Interface replacements in a nanobody designed against FliS

The target was the flagellar secretion chaperone FliS from Borreliaceae.

Target sequence: MIAKENIYKQTQINTSNPLSILIMLYDKAIQDLKVAKELIQDGNWQNGIKANEKIFHAQEIITELMSTLNFEQGGNISTNLLSIYSFLNKELENVLLKKEIHKIDNVIKQLQILNLAWKKLGKKENNITHNKLGINIVS

Starting nanobody, numbered sequentially rather than by an antibody scheme: EVQLVESGGGLVQPGRSLTLSCAASGFTVSDYLMGWYRQAPGKQRELVALIVGDIIRRADSVKGRFTISRDNAKNSIYLQMNSLRPEDTALYYCAAREPGGFEPYWGQGTQVTVSS

Co-folded model of the target and the binder:
């Protein structure tokens, strides 16, 4: 597994990459949570263990997103994203510790909303830029 | 109700240190995104440092000099400010934000003045 820092550095060298890597991380977190939800619905204990592993991996991805925010460039947008990511990780913690399974759907929906916003930004008809969104582009 | 009370500001000579404290009530600091901001006269309020969970972020201008920390038992955050410079002179604010919220709660601020 390539370290997440290395992925961002490779993305910086290839200038098409900060936004594509961000979208890929969102897609991976969403995929992990969808798999976790299916495993929980099957109800056996082995699938419960695998579901928890998927949820934990999604939390690690969200934590990486938090760690890469650029507060010098992003201002309130970066702080807002940090707040959203913190909330999403807390919701997933409640799934793991308190079995509040219904929260998985809300986390998926919120990640999908943000992912769509990033995809629209890639089409360049938006007032929001990478710098204003506080994404750490430098390596 | 959420309340944030800053303390520890004052007049200090360049090169010296201060510790700011922010005592929180109405919520648990470990559950919130906590931070320090500052506003110098005639300037916009700017971020100094943030803490949420194990994630700490500091402005580039204060890296190596300022450290944010959290004490869960006292429901407080701190800003340790070392090697103070005249350009650090500002009104320092504690801020708290619910996870997922966009509007911070602000304290009243504590003045730090760095002058000979």
């Amino acid at each position: 597994m390539i370290a997440k820092e290395n992925i961002y550095k490779q993305t910086q060298i290839n200038t098409s990459n900060p936004l594509s890597i961000l979208i890929m991380l969102y897609d991976k977190a969403i995929q992990d949570l969808k798999v976790a939800k299916e495993l929980i619905q099957d109800g056996n204990w082995q699938n419960g263990i695998k579901a928890n592993e998927k949820i934990f991996h999604a939390q690690e991805i969200i934590t990486e997103l938090m760690s890469t925010l650029n507060f010098e460039q992003g201002g309130n947008i970066s702080t807002n994203l940090l707040s959203i990511y913190s909330f999403l990780n807390k919701e997933l913690e409640n799934v793991l510790l308190k079995k509040e399974i219904h929260k998985i759907d809300n986390v998926i929906k919120q990640l999908q909303i943000l992912n769509l916003a990033w995809k629209k930004l890639g089409k360049k008809e938006n007032n929001i830029t990478h710098n204003k969104l506080g994404i750490n582009i430098v390596s | 109700e959420v309340q944030l009370v800053e303390s520890g500001g004052g007049l200090v000579q360049p090169g010296r240190s201060l510790t700011l404290s922010c005592a929180a009530s109405g919520f648990t600091v470990s559950d919130y995104l906590m931070g320090w901001y500052r506003q110098a006269p005639g300037k916009q309020r700017e971020l100094v440092a943030l803490i949420v969970g194990d994630i700490i972020r500091r402005a580039d201008s204060v890296k190596g000099r300022f450290t944010i920390s959290r004490d869960n038992a006292k429901n407080s955050i701190y800003l340790q400010m070392n090697s103070l410079r005249p350009e650090d002179t500002a009104l320092y604010y504690c801020a708290a934000r619910e996870p997922g919220g966009f509007e911070p709660y602000w304290g009243q601020g504590t003045q730090v003045t760095v002058s000979s």

All structures and binding outcomes described here were predicted by computation, and none was measured.

Round 1 made the replacements Arg97→Ile and Pro99→Phe in the nanobody's CDR3, and the modelled interface improved. The starting design had no reliable placement on FliS, but this variant did. Phe99 lay against the target's helical residues Ser86 and Phe87, while Ile97 only grazed target Thr79 and Ser83. The aromatic ring probably supplied useful packing, although removing a rigid proline or a long, charged arginine may also have helped. This variant became the working design.

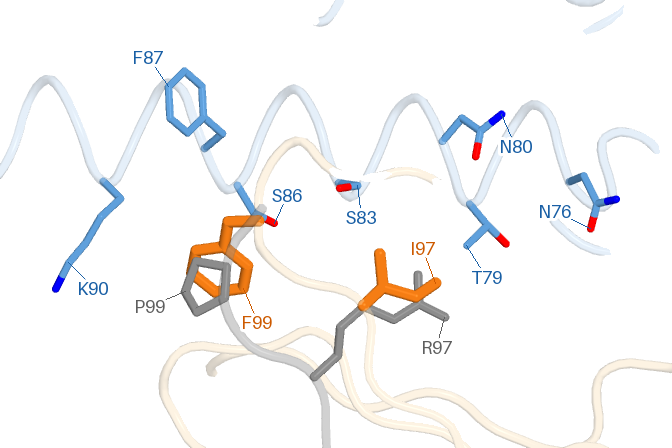
Pro99→Phe and Arg97→Ile, with old side chains gray, new ones orange and target residues, including Thr79, Ser83, Ser86 and Phe87, blue. Here and below, any dashes link polar atoms that lie close in one sampled model; only those that persist from model to model count as bonds in the text.

In round 2, Arg57→Glu in CDR2 and Glu98→Lys in CDR3 were strongly disfavored by the calculation. Arg57 had hydrogen-bonded to the backbone of target Ser67 and rested on target Phe71, and the backbone of Glu98 had bonded to target Ser83. With both charges reversed, no dependable binding mode remained. Glutamate cannot donate a hydrogen bond to a backbone carbonyl as arginine can, which may explain part of the loss.

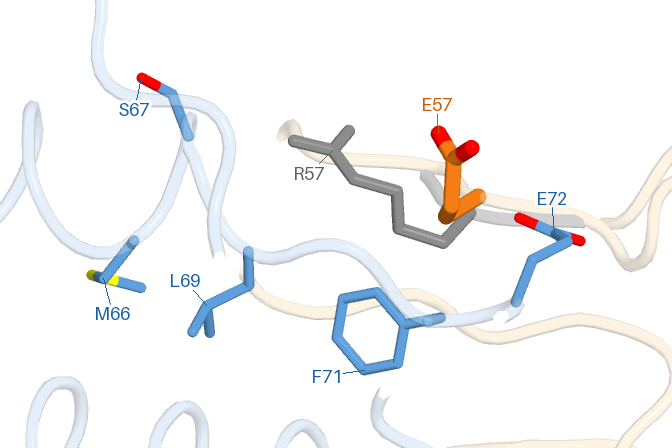
Arg57→Glu, overlaid on the earlier design's pose, with target Ser67, Leu69, Phe71 and Glu72.

Round 3 tried Phe99→Gly and Phe102→Leu in CDR3, a pair predicted to be highly deleterious. Phe99 had covered target Ser86 and Phe87, and Phe102 had met target Ile2, Asn80 and Ile84. The variant could not be placed with confidence, plausibly because glycine offers no side chain and leucine lacks a ring's broad, flat face.

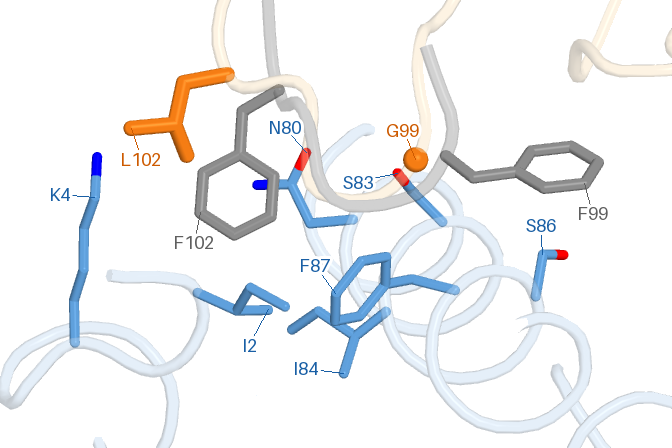
Phe102→Leu and Phe99→Gly, superimposed on the earlier pose, with target Ile2, Asn80, Ile84 and Phe87.

With Gly100→Asn and Phe102→Asn in round 4, the modelled interface deteriorated sharply. Gly100 had brought the CDR3 backbone close enough to hydrogen-bond with the backbone of target Ser83. A side chain there might obstruct that approach, while a polar amide at 102 would be a poor partner for target Ile84. The variant's own contacts were too uncertain to test either idea.

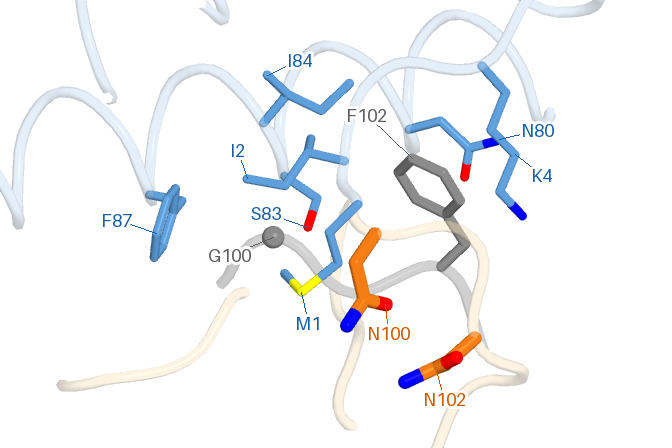
Gly100→Asn and Phe102→Asn, laid onto the earlier pose, with target Ile2, Asn80, Ser83 and Ile84.

Round 5 combined Ile55→Tyr in CDR2 with Gly100→His, leaving the nanobody much less likely to bind, by the model. Ile55 had made a hydrophobic contact with target Met66, and Gly100 had sat against target Ser83. Either new ring could have crowded its site, and no convincing arrangement of the complex emerged.

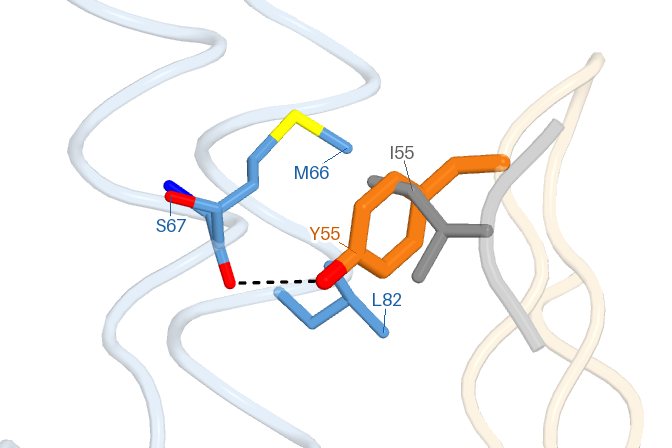
Ile55→Tyr with target Met66, Ser67 and Leu82.

Leu50→Ala and Arg58→Tyr, both in CDR2, were heavily disfavored by the calculation in round 6. Leu50 had pressed against target Phe71, whereas Arg58 had no consistent partner. Trimming the leucine to a methyl group is the more obvious explanation for the loss of a defined pose, but an effect of the tyrosine cannot be excluded.

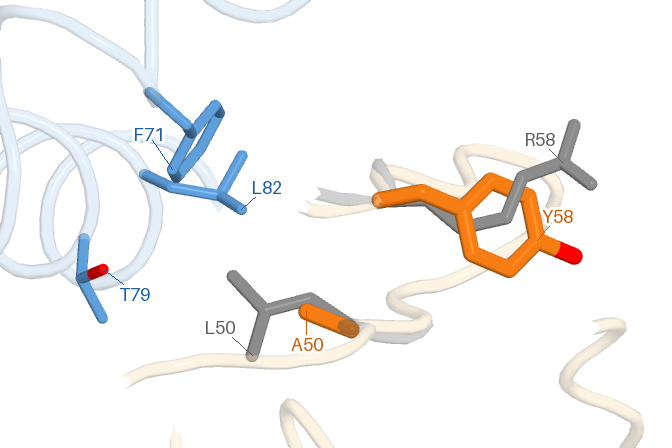
Leu50→Ala and Arg58→Tyr, overlaid on the earlier pose, with target Phe71, Thr79 and Leu82.

Round 7 paired Leu50→Ala with Phe99→Leu, and the prediction was strongly deleterious. The replacements shrank the side chains that had met target Phe71 on one side of the site and target Ser86 and Phe87 on the other. Thinner packing in both places may be why the nanobody's position became uncertain.

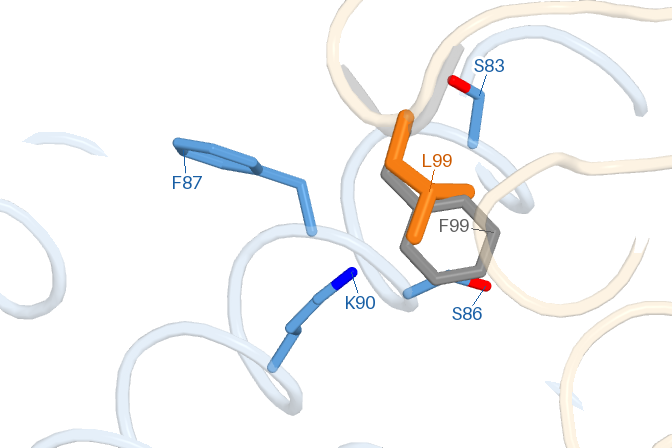
Phe99→Leu with target Ser83, Ser86, Phe87 and Lys90.

In round 8, Gly100→Ile and Phe102→His made binding far less likely, by the model, and no reliable pose remained. Branched isoleucine restricts the backbone and may have prevented the close approach that glycine made to target Ser83. Histidine kept a ring at 102, but a smaller, more polar one, presumably less suited to target Ile2 and Ile84. The working design was still that of round 1.

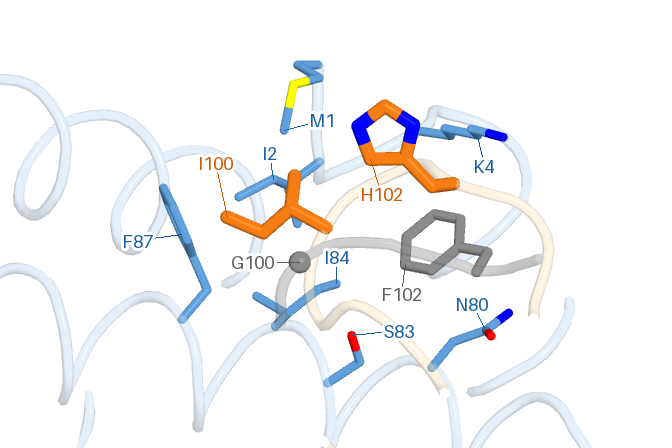
Gly100→Ile and Phe102→His, superimposed on the earlier pose, with target Ile2, Asn80, Ser83 and Ile84.

Round 9 introduced Arg57→Lys in CDR2 and Gly101→Glu in CDR3, and the modelled interface improved greatly. Like arginine, Lys57 bonded to the backbone of target Ser67 and leaned on target Phe71, but it also bonded to the backbone of target Leu69 and packed against Ser67. Its compact amino group may fit better among the carbonyls at this helix end. Glu101 kept glycine's backbone hydrogen bond to target Ser83, so the contacts did not reveal what it contributed. Both replacements entered the working design.

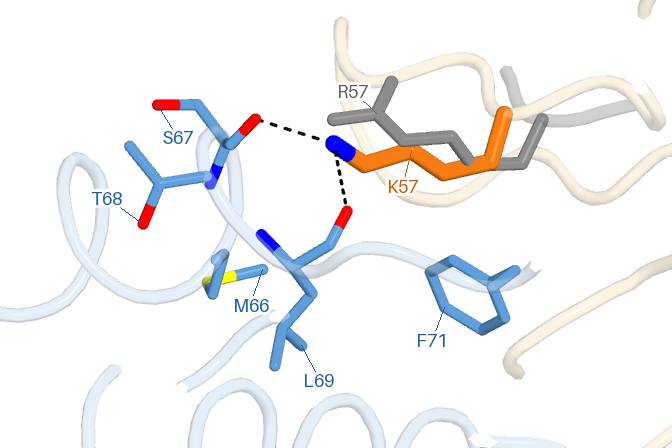
Arg57→Lys with target Met66, Ser67, Thr68, Leu69 and Phe71.

Ile55→Thr and Phe99→Leu, tested in round 10, were predicted to be severely deleterious. Threonine offered less nonpolar surface where Ile55 had touched target Met66, and leucine removed the ring that had lain on target Ser86 and Phe87. Either loss could underlie the lack of a credible pose.

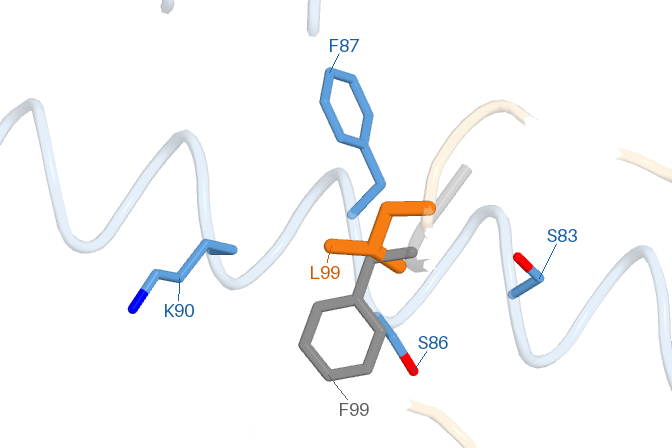
Phe99→Leu, laid onto the earlier pose, with target Ser83, Ser86, Phe87 and Lys90.

Round 11 brought together Ile55→Asn, Glu98→His and Phe99→His, which the calculation disfavored by a wide margin. The complex became poorly defined, perhaps because more polar groups replaced those that had packed against target Met66 and Phe87. Glu98 had bonded to target Ser83 through its backbone, so that contact said little about which side chain belonged there.

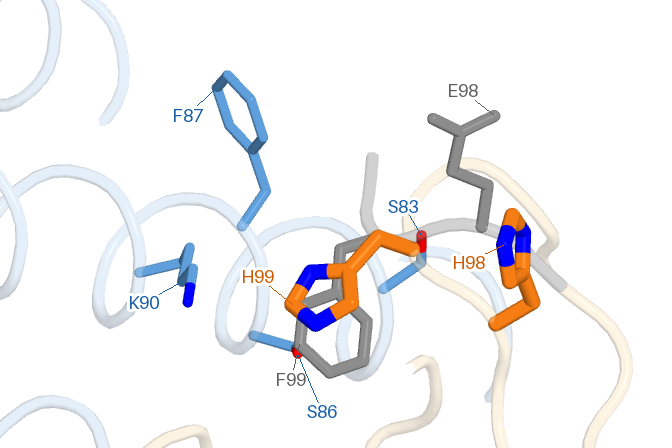
Phe99→His and Glu98→His with target Ser83, Ser86, Phe87 and Lys90.

After Leu50→Ala, Phe99→Leu and Phe102→Val in round 12, the modelled interface deteriorated severely. In the working design, Leu50 met target Phe71, Phe99 met target Ser86 and Phe87, and Phe102 met target Asn80 and Ile84. Every new side chain was nonpolar but smaller, and the absence of a trustworthy pose suggested that size and shape mattered along with hydrophobicity.

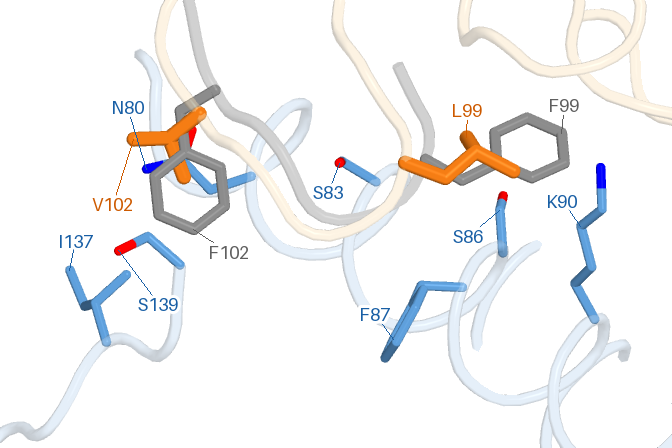
Phe99→Leu and Phe102→Val with target Asn80, Ser83, Ser86 and Phe87.

Round 13 tested Lys57→Val with Phe102→Leu, and the model rated the variant much less likely to bind. Valine's side chain cannot reproduce lysine's hydrogen bonds to the backbone of target Ser67 and Leu69, and leucine may cover target Asn80 and Ile84 less well than a ring. No clear binding mode survived.

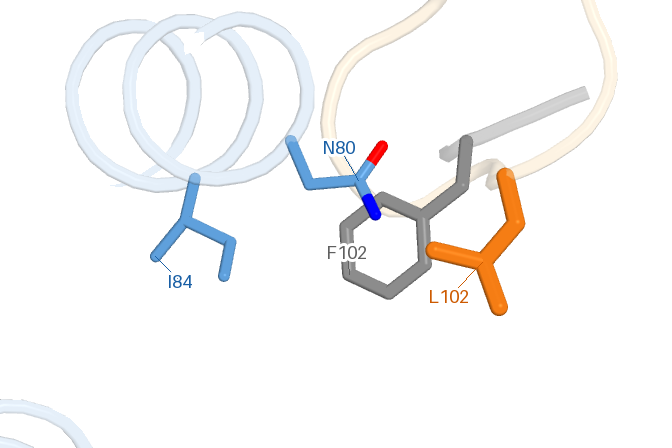
Phe102→Leu, overlaid on the earlier pose, with target Asn80 and Ile84.

In round 14, Ile97→Gln and Phe99→Leu were strongly disfavored by the calculation, with no dependable placement. Ile97 had only brushed target Thr79 and Ser83, making the loss of the Phe99 ring from target Ser86 and Phe87 the likelier cause. Every variant carrying Leu99 had fared badly, though always with other replacements alongside it.

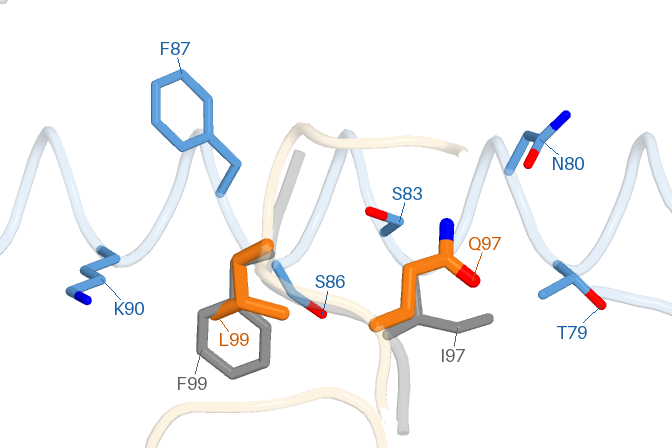
Phe99→Leu and Ile97→Gln with target Thr79, Ser83, Ser86 and Phe87.

Round 15 enlarged CDR2 side chains through Leu50→Phe, Val52→Ile and Ala59→Leu, and was predicted to be highly deleterious. Leu50 had sat against target Phe71 and Val52 against target Leu82, while Ala59 had lightly touched target Glu72. The added bulk may have overfilled a snug region, although the variant's pose was too uncertain to show this.

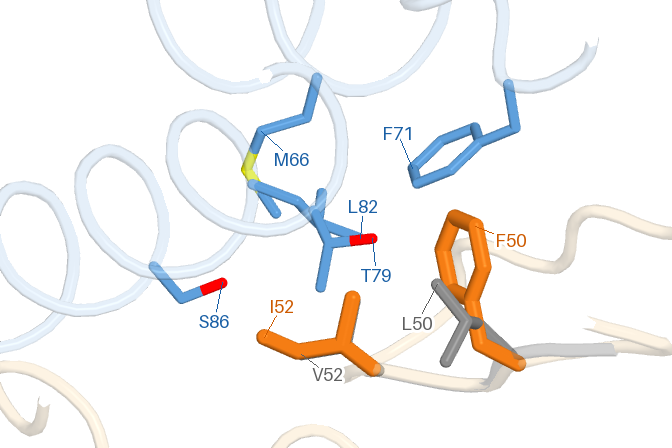
Leu50→Phe and Val52→Ile, superimposed on the earlier pose, with target Met66, Phe71 and Leu82.

Ile55→Phe, Lys57→Arg and Phe102→Thr followed in round 16, and the modelled interface deteriorated greatly. The nanobody shifted on FliS. Phe55 reached target Leu82 as well as Met66, but Arg57 retained only the contact with target Phe71, losing the hydrogen bonds to the target backbone. Thr102 kept target Asn80 but lost Ile84. These losses apparently outweighed any benefit from the extra packing at 55.

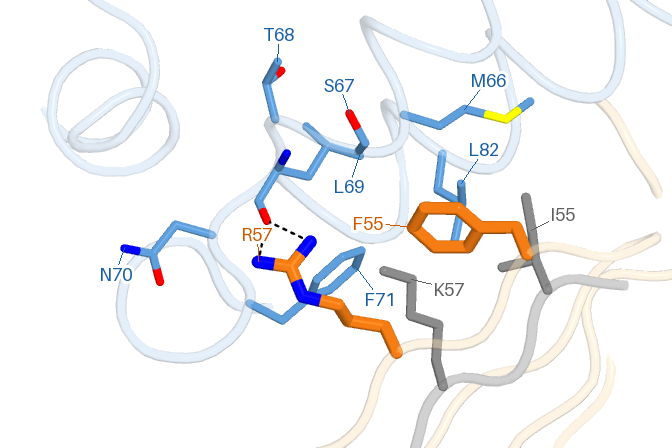
Lys57→Arg and Ile55→Phe with target Met66, Ser67, Leu69, Phe71 and Leu82.

Round 17 applied Asp54→Arg, Ile55→Leu and Arg58→Thr to CDR2 of the working design from round 9, and the set was predicted to be beneficial. Leu55 kept the contact with target Met66 and extended to Ser67, perhaps because it branches farther from the backbone than isoleucine. Position 54 had no persistent target contact before or after, and Thr58 gave up arginine's glancing contact with target Glu72. The redistribution of charge may also have mattered, so leucine cannot take sole credit. All three were carried forward.

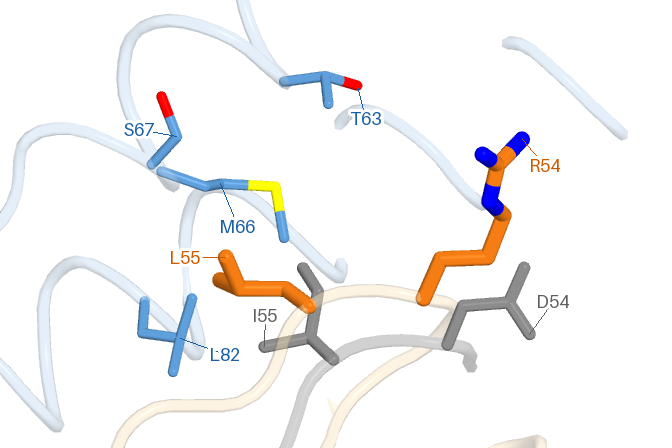
Ile55→Leu and Asp54→Arg with target Thr63, Met66, Ser67 and Leu82.

In round 18, Leu55→Thr and Phe99→Thr were disfavored by the calculation. Thr55 still touched target Met66 but no longer Ser67. Thr99 stayed on target Ser86 and Phe87 but lost Lys90, which Phe99 reached in the working design. The shorter, more polar side chains seemed to preserve the center of each contact while giving up its edge, and neither was kept.

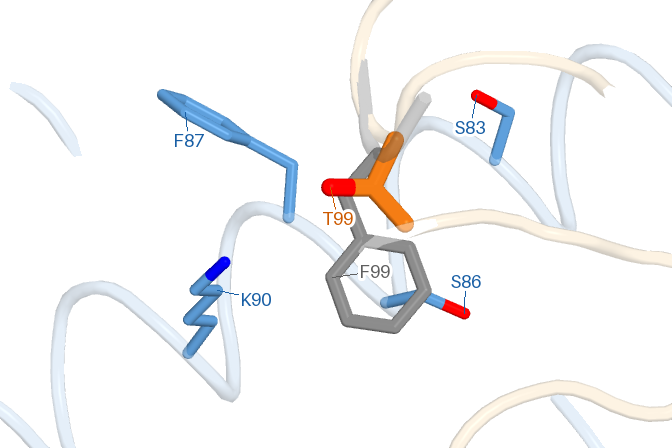
Phe99→Thr with target Ser83, Ser86, Phe87 and Lys90.

The best design overall was the working design from round 17, carrying Asp54→Arg, Ile55→Leu, Arg57→Lys, Arg58→Thr, Arg97→Ile, Pro99→Phe and Gly101→Glu. Its interface was confidently predicted, and by the model it was far more likely to bind than the starting nanobody.

Final sequence: EVQLVESGGGLVQPGRSLTLSCAASGFTVSDYLMGWYRQAPGKQRELVALIVGRLIKTADSVKGRFTISRDNAKNSIYLQMNSLRPEDTALYYCAAIEFGEFEPYWGQGTQVTVSS

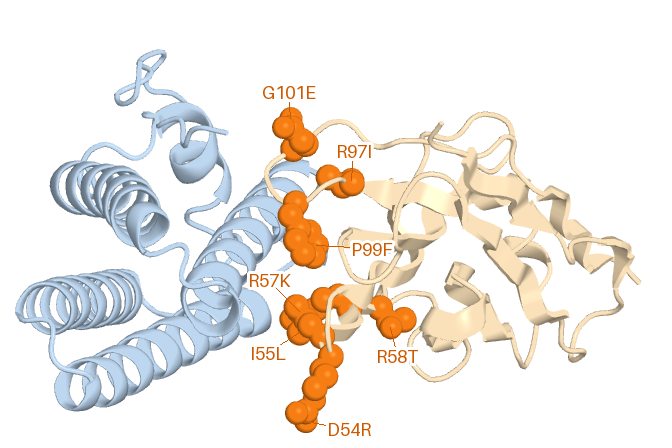
The whole final complex, with FliS pale blue, the nanobody pale orange and side chains that differ from the start as orange spheres.

The predictions favored a CDR3 whose backbone, at positions 98, 100 and 101, hydrogen-bonded to target Ser83, with glycine at 100. Phenylalanines flanked that glycine, with Phe99 against target Ser86, Phe87 and Lys90, and Phe102 against target Asn80 and Ile84. In CDR2 they favored medium-sized aliphatic side chains, namely Leu50 on target Phe71, Val52 on target Leu82 and Leu55 on target Met66 and Ser67, together with Lys57 donating hydrogen bonds to the backbone of target Ser67 and Leu69.

Other nanobody residues supported the modelled interface but were never varied. Asp31 formed a salt bridge with target Lys90, Leu33 rested on target Leu82 and Ser83, and framework Leu47 met target Phe71. Framework Asp60 made a backbone hydrogen bond to target Glu72, despite their like charges.

Because replacements always came in groups, preferences at single positions remain inferences. Within that limit, the predictions argued against smaller or more polar residues at nanobody positions 99 and 102, a side chain at 100, lysine or histidine at 98, and polar or aromatic residues at 55. They also favored keeping the size of Leu50 and its packing neighbors, and retaining a long, positively charged hydrogen-bond donor at 57.